Student: What is the target, and where does the binder sit on it?

Tutor: It is a eukaryotic peptidylprolyl isomerase, or possibly one domain of it. The site takes in a largely hydrophobic helix at the start of the chain, the loop that follows, and neighbouring strands carrying basic side chains. The structures and binding changes all come from a model's predictions of the interface, not from measurement.

Student: The target sequence is: MNIHRILSVAIVLFASGESKTVEVKKNLAPGDPIRIGTKYHPKECPRMTKSGDKVSMHYTGTLRTTGEEFDSSVARGTPFDFTLGTGQVIKGWDQGLLGMCIGEKRKLTIPSGLAYGSHGSPPKIPGGATLVFEVELLDIVDEKSEL

The starting design, a 94-residue minibinder, is: MIFRYTVEDTEGEEPWKATIDIEVDPEENKILSMNITTEGLPDLTSFREEGSIDVESAEDILAAIEEFLLDNNYTAVLEKVLNGEGTLEEVEEQ

Here is the predicted structure of the unmutated complex.
């Protein structure tokens, strides 16, 4: 069935709508792609992040299925600094933090294949877990001074 | 291609409108992104999410919209969607 037929049927279904139960959040398939939501995009963006940039971030990580927080730089009060695109962080971060403006806020939904895989990261991250990160780019510090 | 789902509340004390643009890849039967914009909902601003979602049926489209709204706390919009009060249309490109 092609997408045009699927959408034609969906138009009819929406017109007949009935109240439904709230869906329970579940893990994405391990091989699924990252989902990248933009929560805030600054009006001025003279430069976007690219692979190799040193960046300073705030983040809060939760399990998608339970909403339980497993880590937060905001709770510690100290930004997290790293080099983007070099494997210093999970693959989902190296993918989901590209093209980001200083001051931009994102919501990343990261399947386990781009995070901690089937083994997880005990004690707070079980195997197969999809992770949700709310992140804010605070600074890009990789530009050299020019004379 | 883009499909547009529109929901509004014109009878309440504070009228509002929400529009969800759904970007679809017709060759692979996938939703590529969803972008919600709102008017009259000051605590619920615009939000765009990119990511591939497989669709095999009309129920998959509805489920994807409901998941998107639930995940991102668009509760007032979700309530209207669950009650069948929105309209879905294809956005034709000229």
């Amino acid at each position: 069935m092609n997408i045009h037929r699927i959408l034609s049927v969906a138009i009819v279904l929406f017109a007949s709508g009935e109240s439904k139960t709230v869906e329970v959040k579940k893990n994405l398939a391990p091989g699924d792609p990252i989902r990248i939501g933009t929560k805030y995009h600054p009006k001025e963006c003279p430069r976007m992040t690219k692979s190799g940039d040193k960046v300073s971030m705030h983040y809060t990580g939760t399990l998608r299925t339970t909403g339980e927080e497993f880590d937060s730089s905001v709770a510690r009060g100290t930004p997290f600094d790293f080099t983007l695109g070099t494997g210093q962080v999970i693959k989902g971060w190296d993918q989901g933090l590209l093209g980001m403006c200083i001051g931009e806020k994102r919501k990343l939904t990261i399947p386990s294949g781009l995070a901690y895989g089937s083994h997880g990261s005990p004690p707070k991250i079980p195997g197969g877990a999809t992770l949700v990160f709310e992140v804010e780019l605070l600074d890009i510090v990789d530009e050299k001074s020019e004379l | 291609m883009i499909f547009r789902y529109t929901v509004e509340d014109t009878e309440g004390e504070e009228p509002w409108k929400a529009t969800i643009d759904i970007e679809v890849d017709p060759e692979e039967n996938k939703i590529l992104s969803m972008n919600i914009t709102t008017e009259g909902l000051p605590d619920l601003t615009s939000f765009r999410e990119e990511g591939s979602i497989d669709v095999e049926s009309a129920e998959d489209i509805l489920a994807a919209i409901e998941e998107f709204l639930l995940d991102n706390n668009y509760t007032a919009v979700l309530e209207k969607v669950l009650n069948g009060e929105g309209t879905l249309e294809e956005v034709e490109e000229q």

Each variant makes swaps in the binder and is compared with the baseline, the best design so far. How would you tag Phe47Ser + Glu59Ile: better, worse or tie?

Tutor: Worse, by a wide predicted margin. In the baseline, the binder's Phe47 lies on a strand against the target's Gly37, Thr38 and Lys39, while its helical Glu59 rests on the target's Leu13. The variant has no reliable placement on the target. Losing the broad aromatic ring is a plausible cause, but the two swaps cannot be separated here.

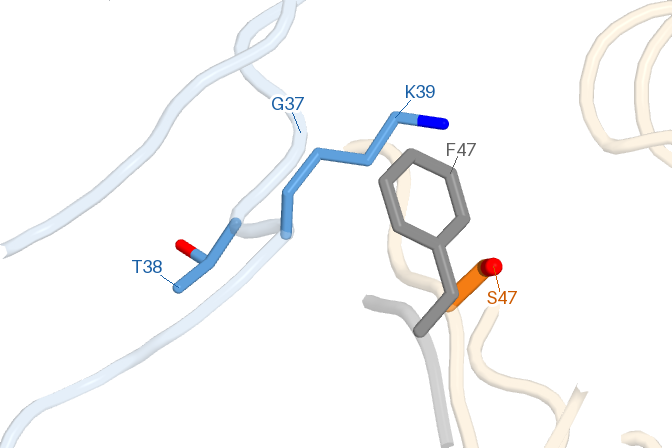
Phe47Ser is overlaid on the baseline pose near Gly37, Thr38 and Lys39, with the old side chain gray, the new one orange and target residues blue. These views use one predicted model apiece and draw its polar contacts as dashes; the text counts only contacts that most of the models share.

Student: Explain what Arg48Leu does to binding.

Tutor: It is predicted to impair binding severely, leaving the binder's position uncertain. Arg48 sits on the same strand and forms a backbone hydrogen bond with the target's Thr38. Leucine has the same backbone groups, so that contact does not explain the loss.

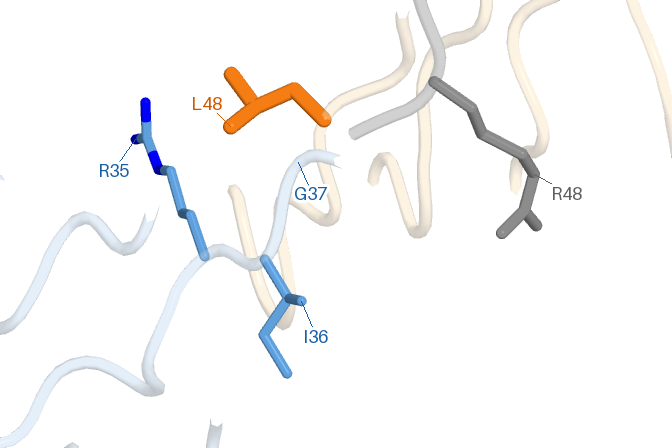
Arg48Leu is overlaid on the baseline pose near the target's Arg35, Ile36 and Gly37.

Student: Does the binder bind better with Ser52Gly?

Tutor: No, the prediction is much worse, with no dependable docking. Ser52, in a binder loop, only grazes the target's Pro33. So faint a contact cannot account for the result, though glycine may make the loop too flexible.

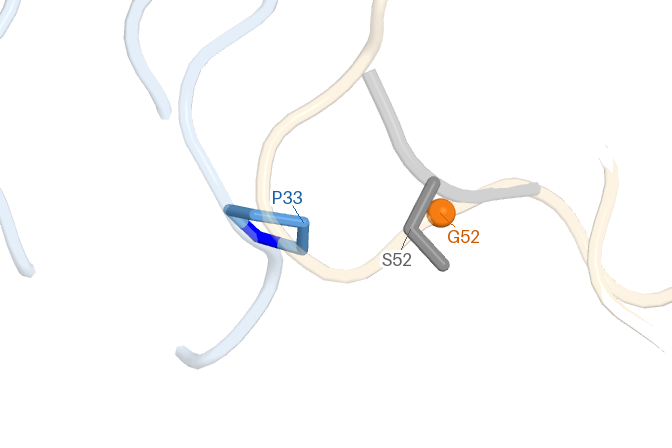
Ser52Gly is overlaid on the baseline pose beside the target's Pro33.

Student: What would you expect from Glu50Val + Leu82Phe?

Tutor: Expect far weaker binding, and no settled pose. The binder's Glu50 pairs its strand backbone with the target's Ile36, and Leu82, on the second helix, brushes the target's Glu18 and Ser19. Either swap could be responsible.

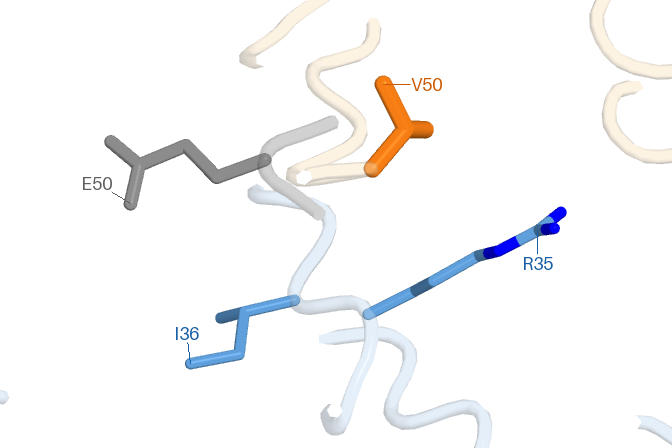
Glu50Val is overlaid on the baseline pose near the target's Arg35 and Ile36.

Student: Can you tell me whether binding gets worse or better with Pro26Phe + Glu50Asp?

Tutor: Much worse, by prediction, and again the binder cannot be placed with confidence. Its loop residue Pro26 hardly reaches the target's Ile3. Aspartate keeps the charge of Glu50 but is less suited to strands, which might disturb the pairing with the target's Ile36. Both variants at position 50 carry a second swap, so that remains a guess.

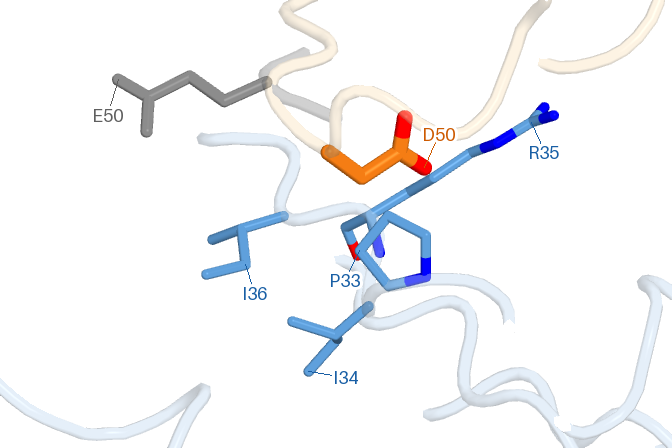
Glu50Asp is overlaid on the baseline pose near the target's Pro33, Ile34, Arg35 and Ile36.

Student: Is Leu62Lys better, worse or a tie?

Tutor: A predicted tie. Leu62, on the binder's first helix, leans against the target's Phe14. Lysine keeps that contact and also reaches Leu13, while the binder's Asn29 picks up the target's Asn2. The carbon chain of lysine can presumably stand in for leucine. The starting design remains the baseline.

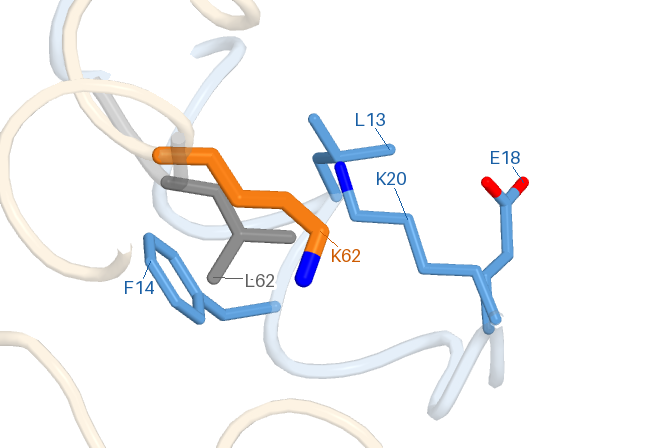
Leu62Lys is shown with the target's Leu13, Phe14, Glu18 and Lys20.

Student: What does Ser57Lys + Leu70Glu do to binding?

Tutor: It impairs predicted binding sharply, and no convincing complex forms. The binder's loop residue Ser57 just skims the target's Ile6, whereas its helical Leu70 nestles against the target's Val22, Glu23 and Lys25. Glutamate there could spoil the packing and repel Glu23, but the new lysine may share the blame.

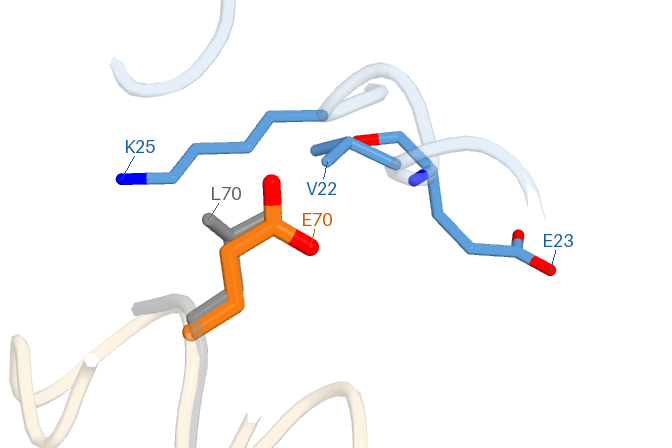
Leu70Glu is overlaid on the baseline pose near the target's Val22, Glu23 and Lys25.

Student: Is binding better with Phe3Trp + Leu62Arg?

Tutor: Yes, it is predicted to be better. On the binder's first strand, Phe3 touches the target's Leu7, and the larger tryptophan spans both Leu7 and Ile11. Arg62 keeps the contact with the target's Phe14 and adds a hydrogen bond to the backbone of Glu18. The binder's Asn29 and Leu82 also settle against the target's Asn2 and Val22, respectively. This variant alone cannot divide the credit, and both swaps enter the baseline.

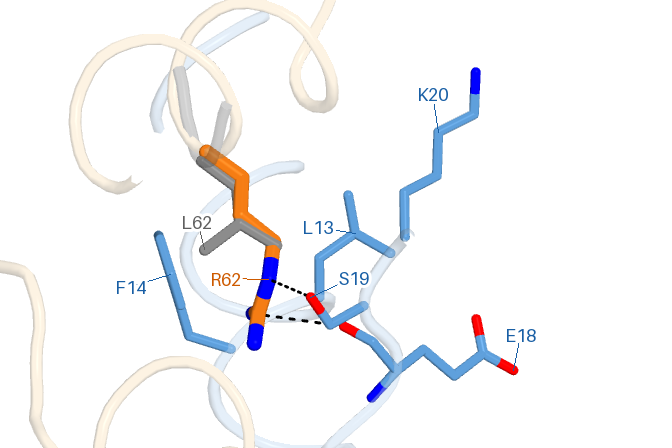
Leu62Arg is shown with the target's Leu13, Phe14, Glu18, Ser19 and Lys20.

Student: What should I expect from Ile61Leu?

Tutor: Expect weaker binding. Ile61, on the binder's first helix, fits against the target's Ile6, Leu7 and Ala10, but leucine manages only a light touch on Ala10. Trp3 also loses the target's Ile11, and a few contacts gained elsewhere do not compensate. The two side chains are equally large, so the position of the branch probably matters.

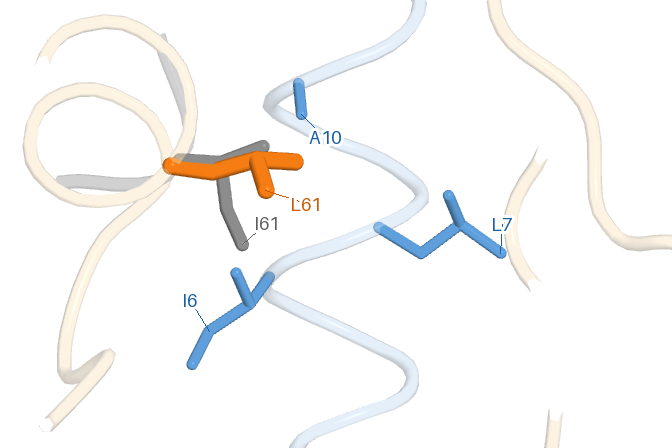
Ile61Leu is shown with the target's Ile6, Leu7 and Ala10.

Student: Does binding get worse or better with Tyr5Phe?

Tutor: Most likely neither, going by the prediction. Either ring at this position on the binder's first strand rests on the target's Phe14, suggesting that the hydroxyl adds little. A new backbone hydrogen bond between the binder's Leu82 and the target's Lys20 brings no clear benefit. The baseline keeps Tyr5.

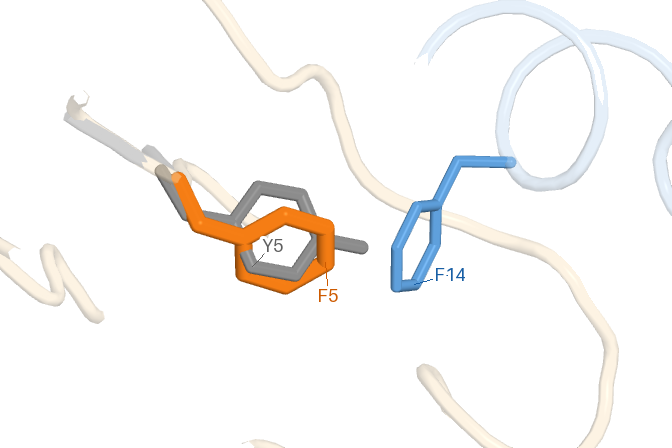
Tyr5Phe is shown with the target's Phe14.

Student: Which tag fits Trp3Phe + Tyr5Phe: better, worse or tie?

Tutor: Worse, as modelled. Phe5 still meets the target's Phe14, but Phe3 holds only Leu7 and gives up Ile11. The binder's Asn29 loses the target's Met1 and Asn2, and its Ile61 loses Ile6. Since Tyr5Phe alone ties, the loss points to position 3, where the larger ring seems to cover the hydrophobic helix better.

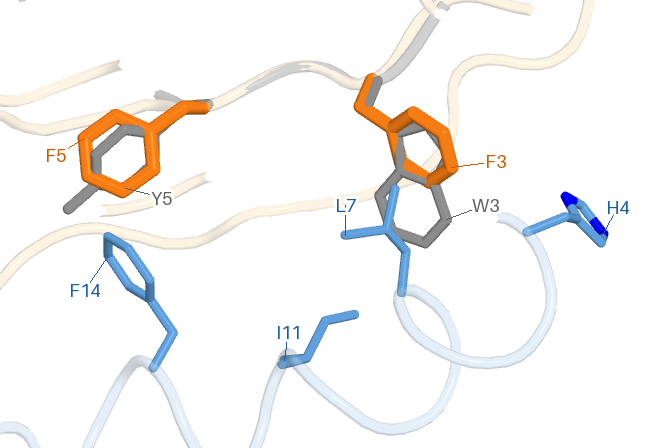
Trp3Phe + Tyr5Phe is shown with the target's His4, Leu7, Ile11 and Phe14.

Student: Explain how Asp71Met affects binding.

Tutor: It is predicted to impair binding heavily, with no trustworthy pose remaining. Asp71, on the binder's first helix, forms salt bridges with the target's Lys25 and Arg64 and a backbone hydrogen bond to Lys107. Uncharged methionine cannot make salt bridges, so this basic patch probably needs an acidic partner.

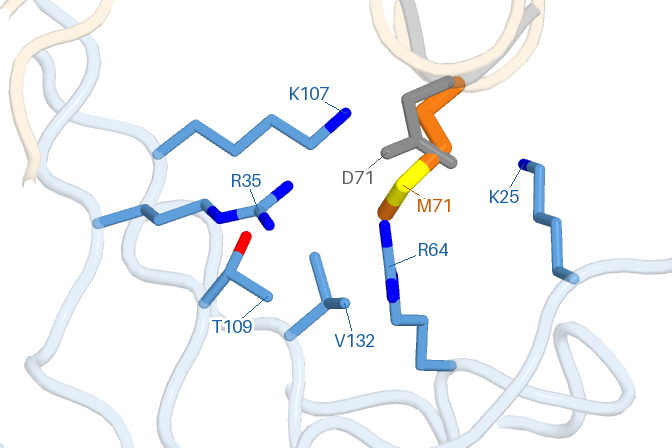
Asp71Met is overlaid on the baseline pose near the target's Lys25, Arg35, Arg64 and Lys107.

Student: Does Gly51Asp make the binder bind better?

Tutor: No, predicted binding is worse. Gly51, in a binder loop, lightly touches the target's Ile34 and Arg35. Aspartate only grazes Arg35 and forms no salt bridge. The binder's Ser52 moves onto the target's Pro33, but its Asn29 and Ile61 lose Asn2 and Ala10. The loop may need a shape that glycine adopts more easily.

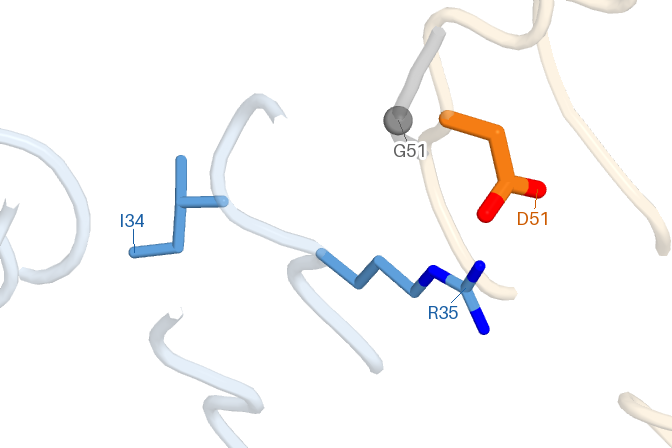
Gly51Asp is shown with the target's Ile34 and Arg35.

Student: What would you expect if Leu82Tyr were applied?

Tutor: Expect stronger binding. The binder's Leu82 simply rests on the target's Val22, whereas tyrosine lies against Lys20 and hydrogen bonds to the backbone of Val22. A ring with a polar tip plausibly suits this loop. Trp3 trades the target's Ile11 for Ile3 and Ile6, Arg62 now bonds to the backbone of Leu13, and the binder's Met1 and Asn29 each lose a contact. Tyr82 joins the baseline.

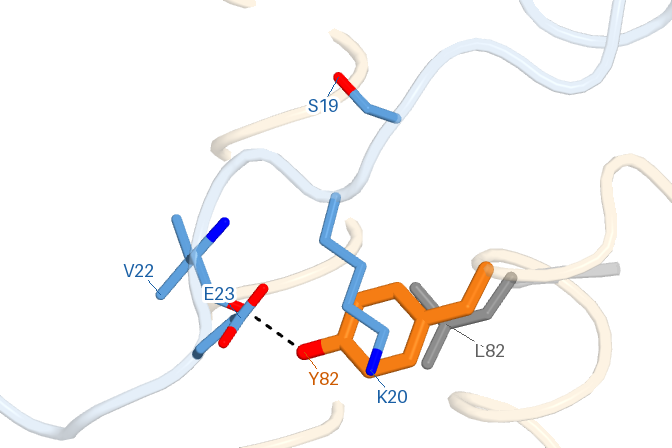
Leu82Tyr is shown with the target's Ser19, Lys20, Val22 and Glu23.

Student: Can you say whether Arg62Leu makes binding worse or better?

Tutor: Far worse, in the prediction. Leucine still touches the target's Phe14 but cannot make the side-chain hydrogen bond to the backbone of Leu13. Trp3 loses the target's Ile3 and Ile6, and the binder's Glu66 loses Lys20, despite small gains elsewhere. This isolates the value of Arg62. Since lysine only ties with leucine in the starting design, arginine's hydrogen bonding probably matters more than its charge alone.

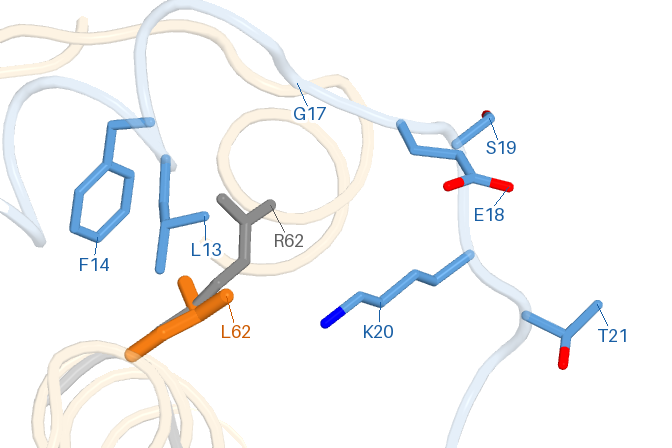
Arg62Leu is shown with the target's Leu13, Phe14 and the loop from Gly17 to Thr21.

Student: Tag Glu49Tyr as better, worse or tie.

Tutor: Worse, and the predicted drop is large. The binder's strand residue Glu49 lies against the target's Arg35 and Gly37. Tyrosine touches Arg35 and hydrogen bonds to it but loses Gly37, and the binder's Glu66 lets go of the target's Lys20 and Thr21. The bulky ring may shift the binder, or the negative charge may be missed near Arg35.

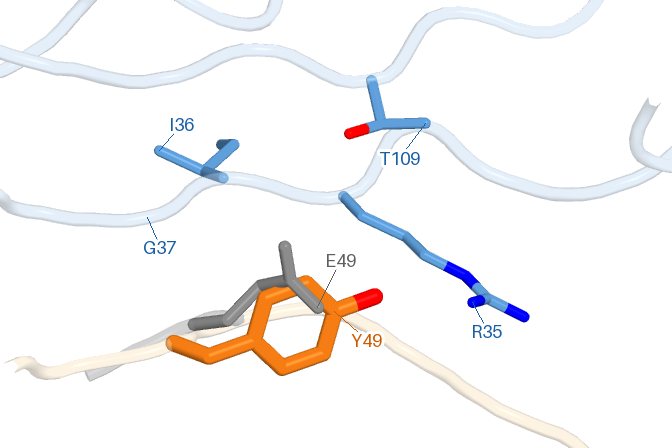
Glu49Tyr is shown with the target's Arg35, Ile36, Gly37 and Thr109.

Student: What does Phe47Val do to binding?

Tutor: It greatly impairs predicted binding, leaving the pose unresolved. In this baseline the binder's Phe47 covers the target's Gly37, Thr38, Lys39 and Lys107. Valine is hydrophobic and suits strands, but it is probably too small to span that surface, a reading that also fits the serine variant.

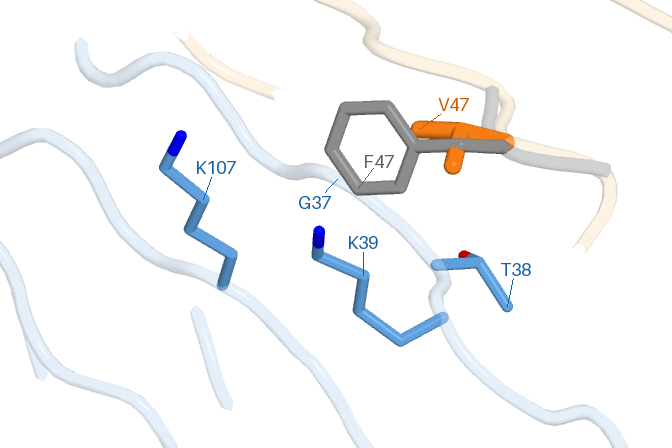
Phe47Val is overlaid on the baseline pose near the target's Gly37, Thr38, Lys39 and Lys107.

Student: Which design comes out best overall?

Tutor: The one carrying Phe3Trp + Leu62Arg + Leu82Tyr. It is predicted to bind far better than the starting design, with a confidently modelled interface.

Its sequence is: MIWRYTVEDTEGEEPWKATIDIEVDPEENKILSMNITTEGLPDLTSFREEGSIDVESAEDIRAAIEEFLLDNNYTAVLEKVYNGEGTLEEVEEQ

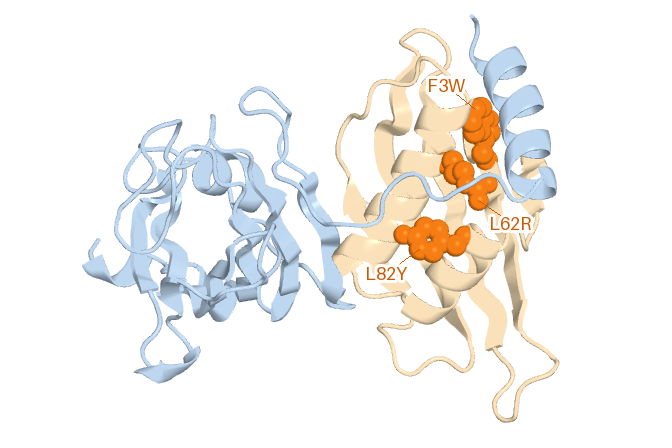
The whole final complex is shown with the target pale blue, the binder pale orange and the side chains that differ from the start as orange spheres.

Student: What does this target want from a binder?

Tutor: Along the target's hydrophobic helix, the predictions favor tryptophan at binder position 3, isoleucine at 61, and either tyrosine or phenylalanine at 5. Toward the loop that follows, they favor side chains that both pack and hydrogen bond to the target's backbone, namely Arg62 and Tyr82. At the target's strands, they favor a large ring at binder position 47 and Glu49 within a strand that pairs through 48 and 50, with an acidic Asp71 facing the basic patch.

They argue against shrinking 3 or 47, changing the branching at 61, putting leucine at 62 or tyrosine at 49, and removing the charge at 71. They also favor leaving the binder's Arg48, Gly51 and Ser52 alone, though the contacts do little to explain why. Keeping its Glu50 and Leu70 looks prudent too, but that evidence comes only from paired swaps.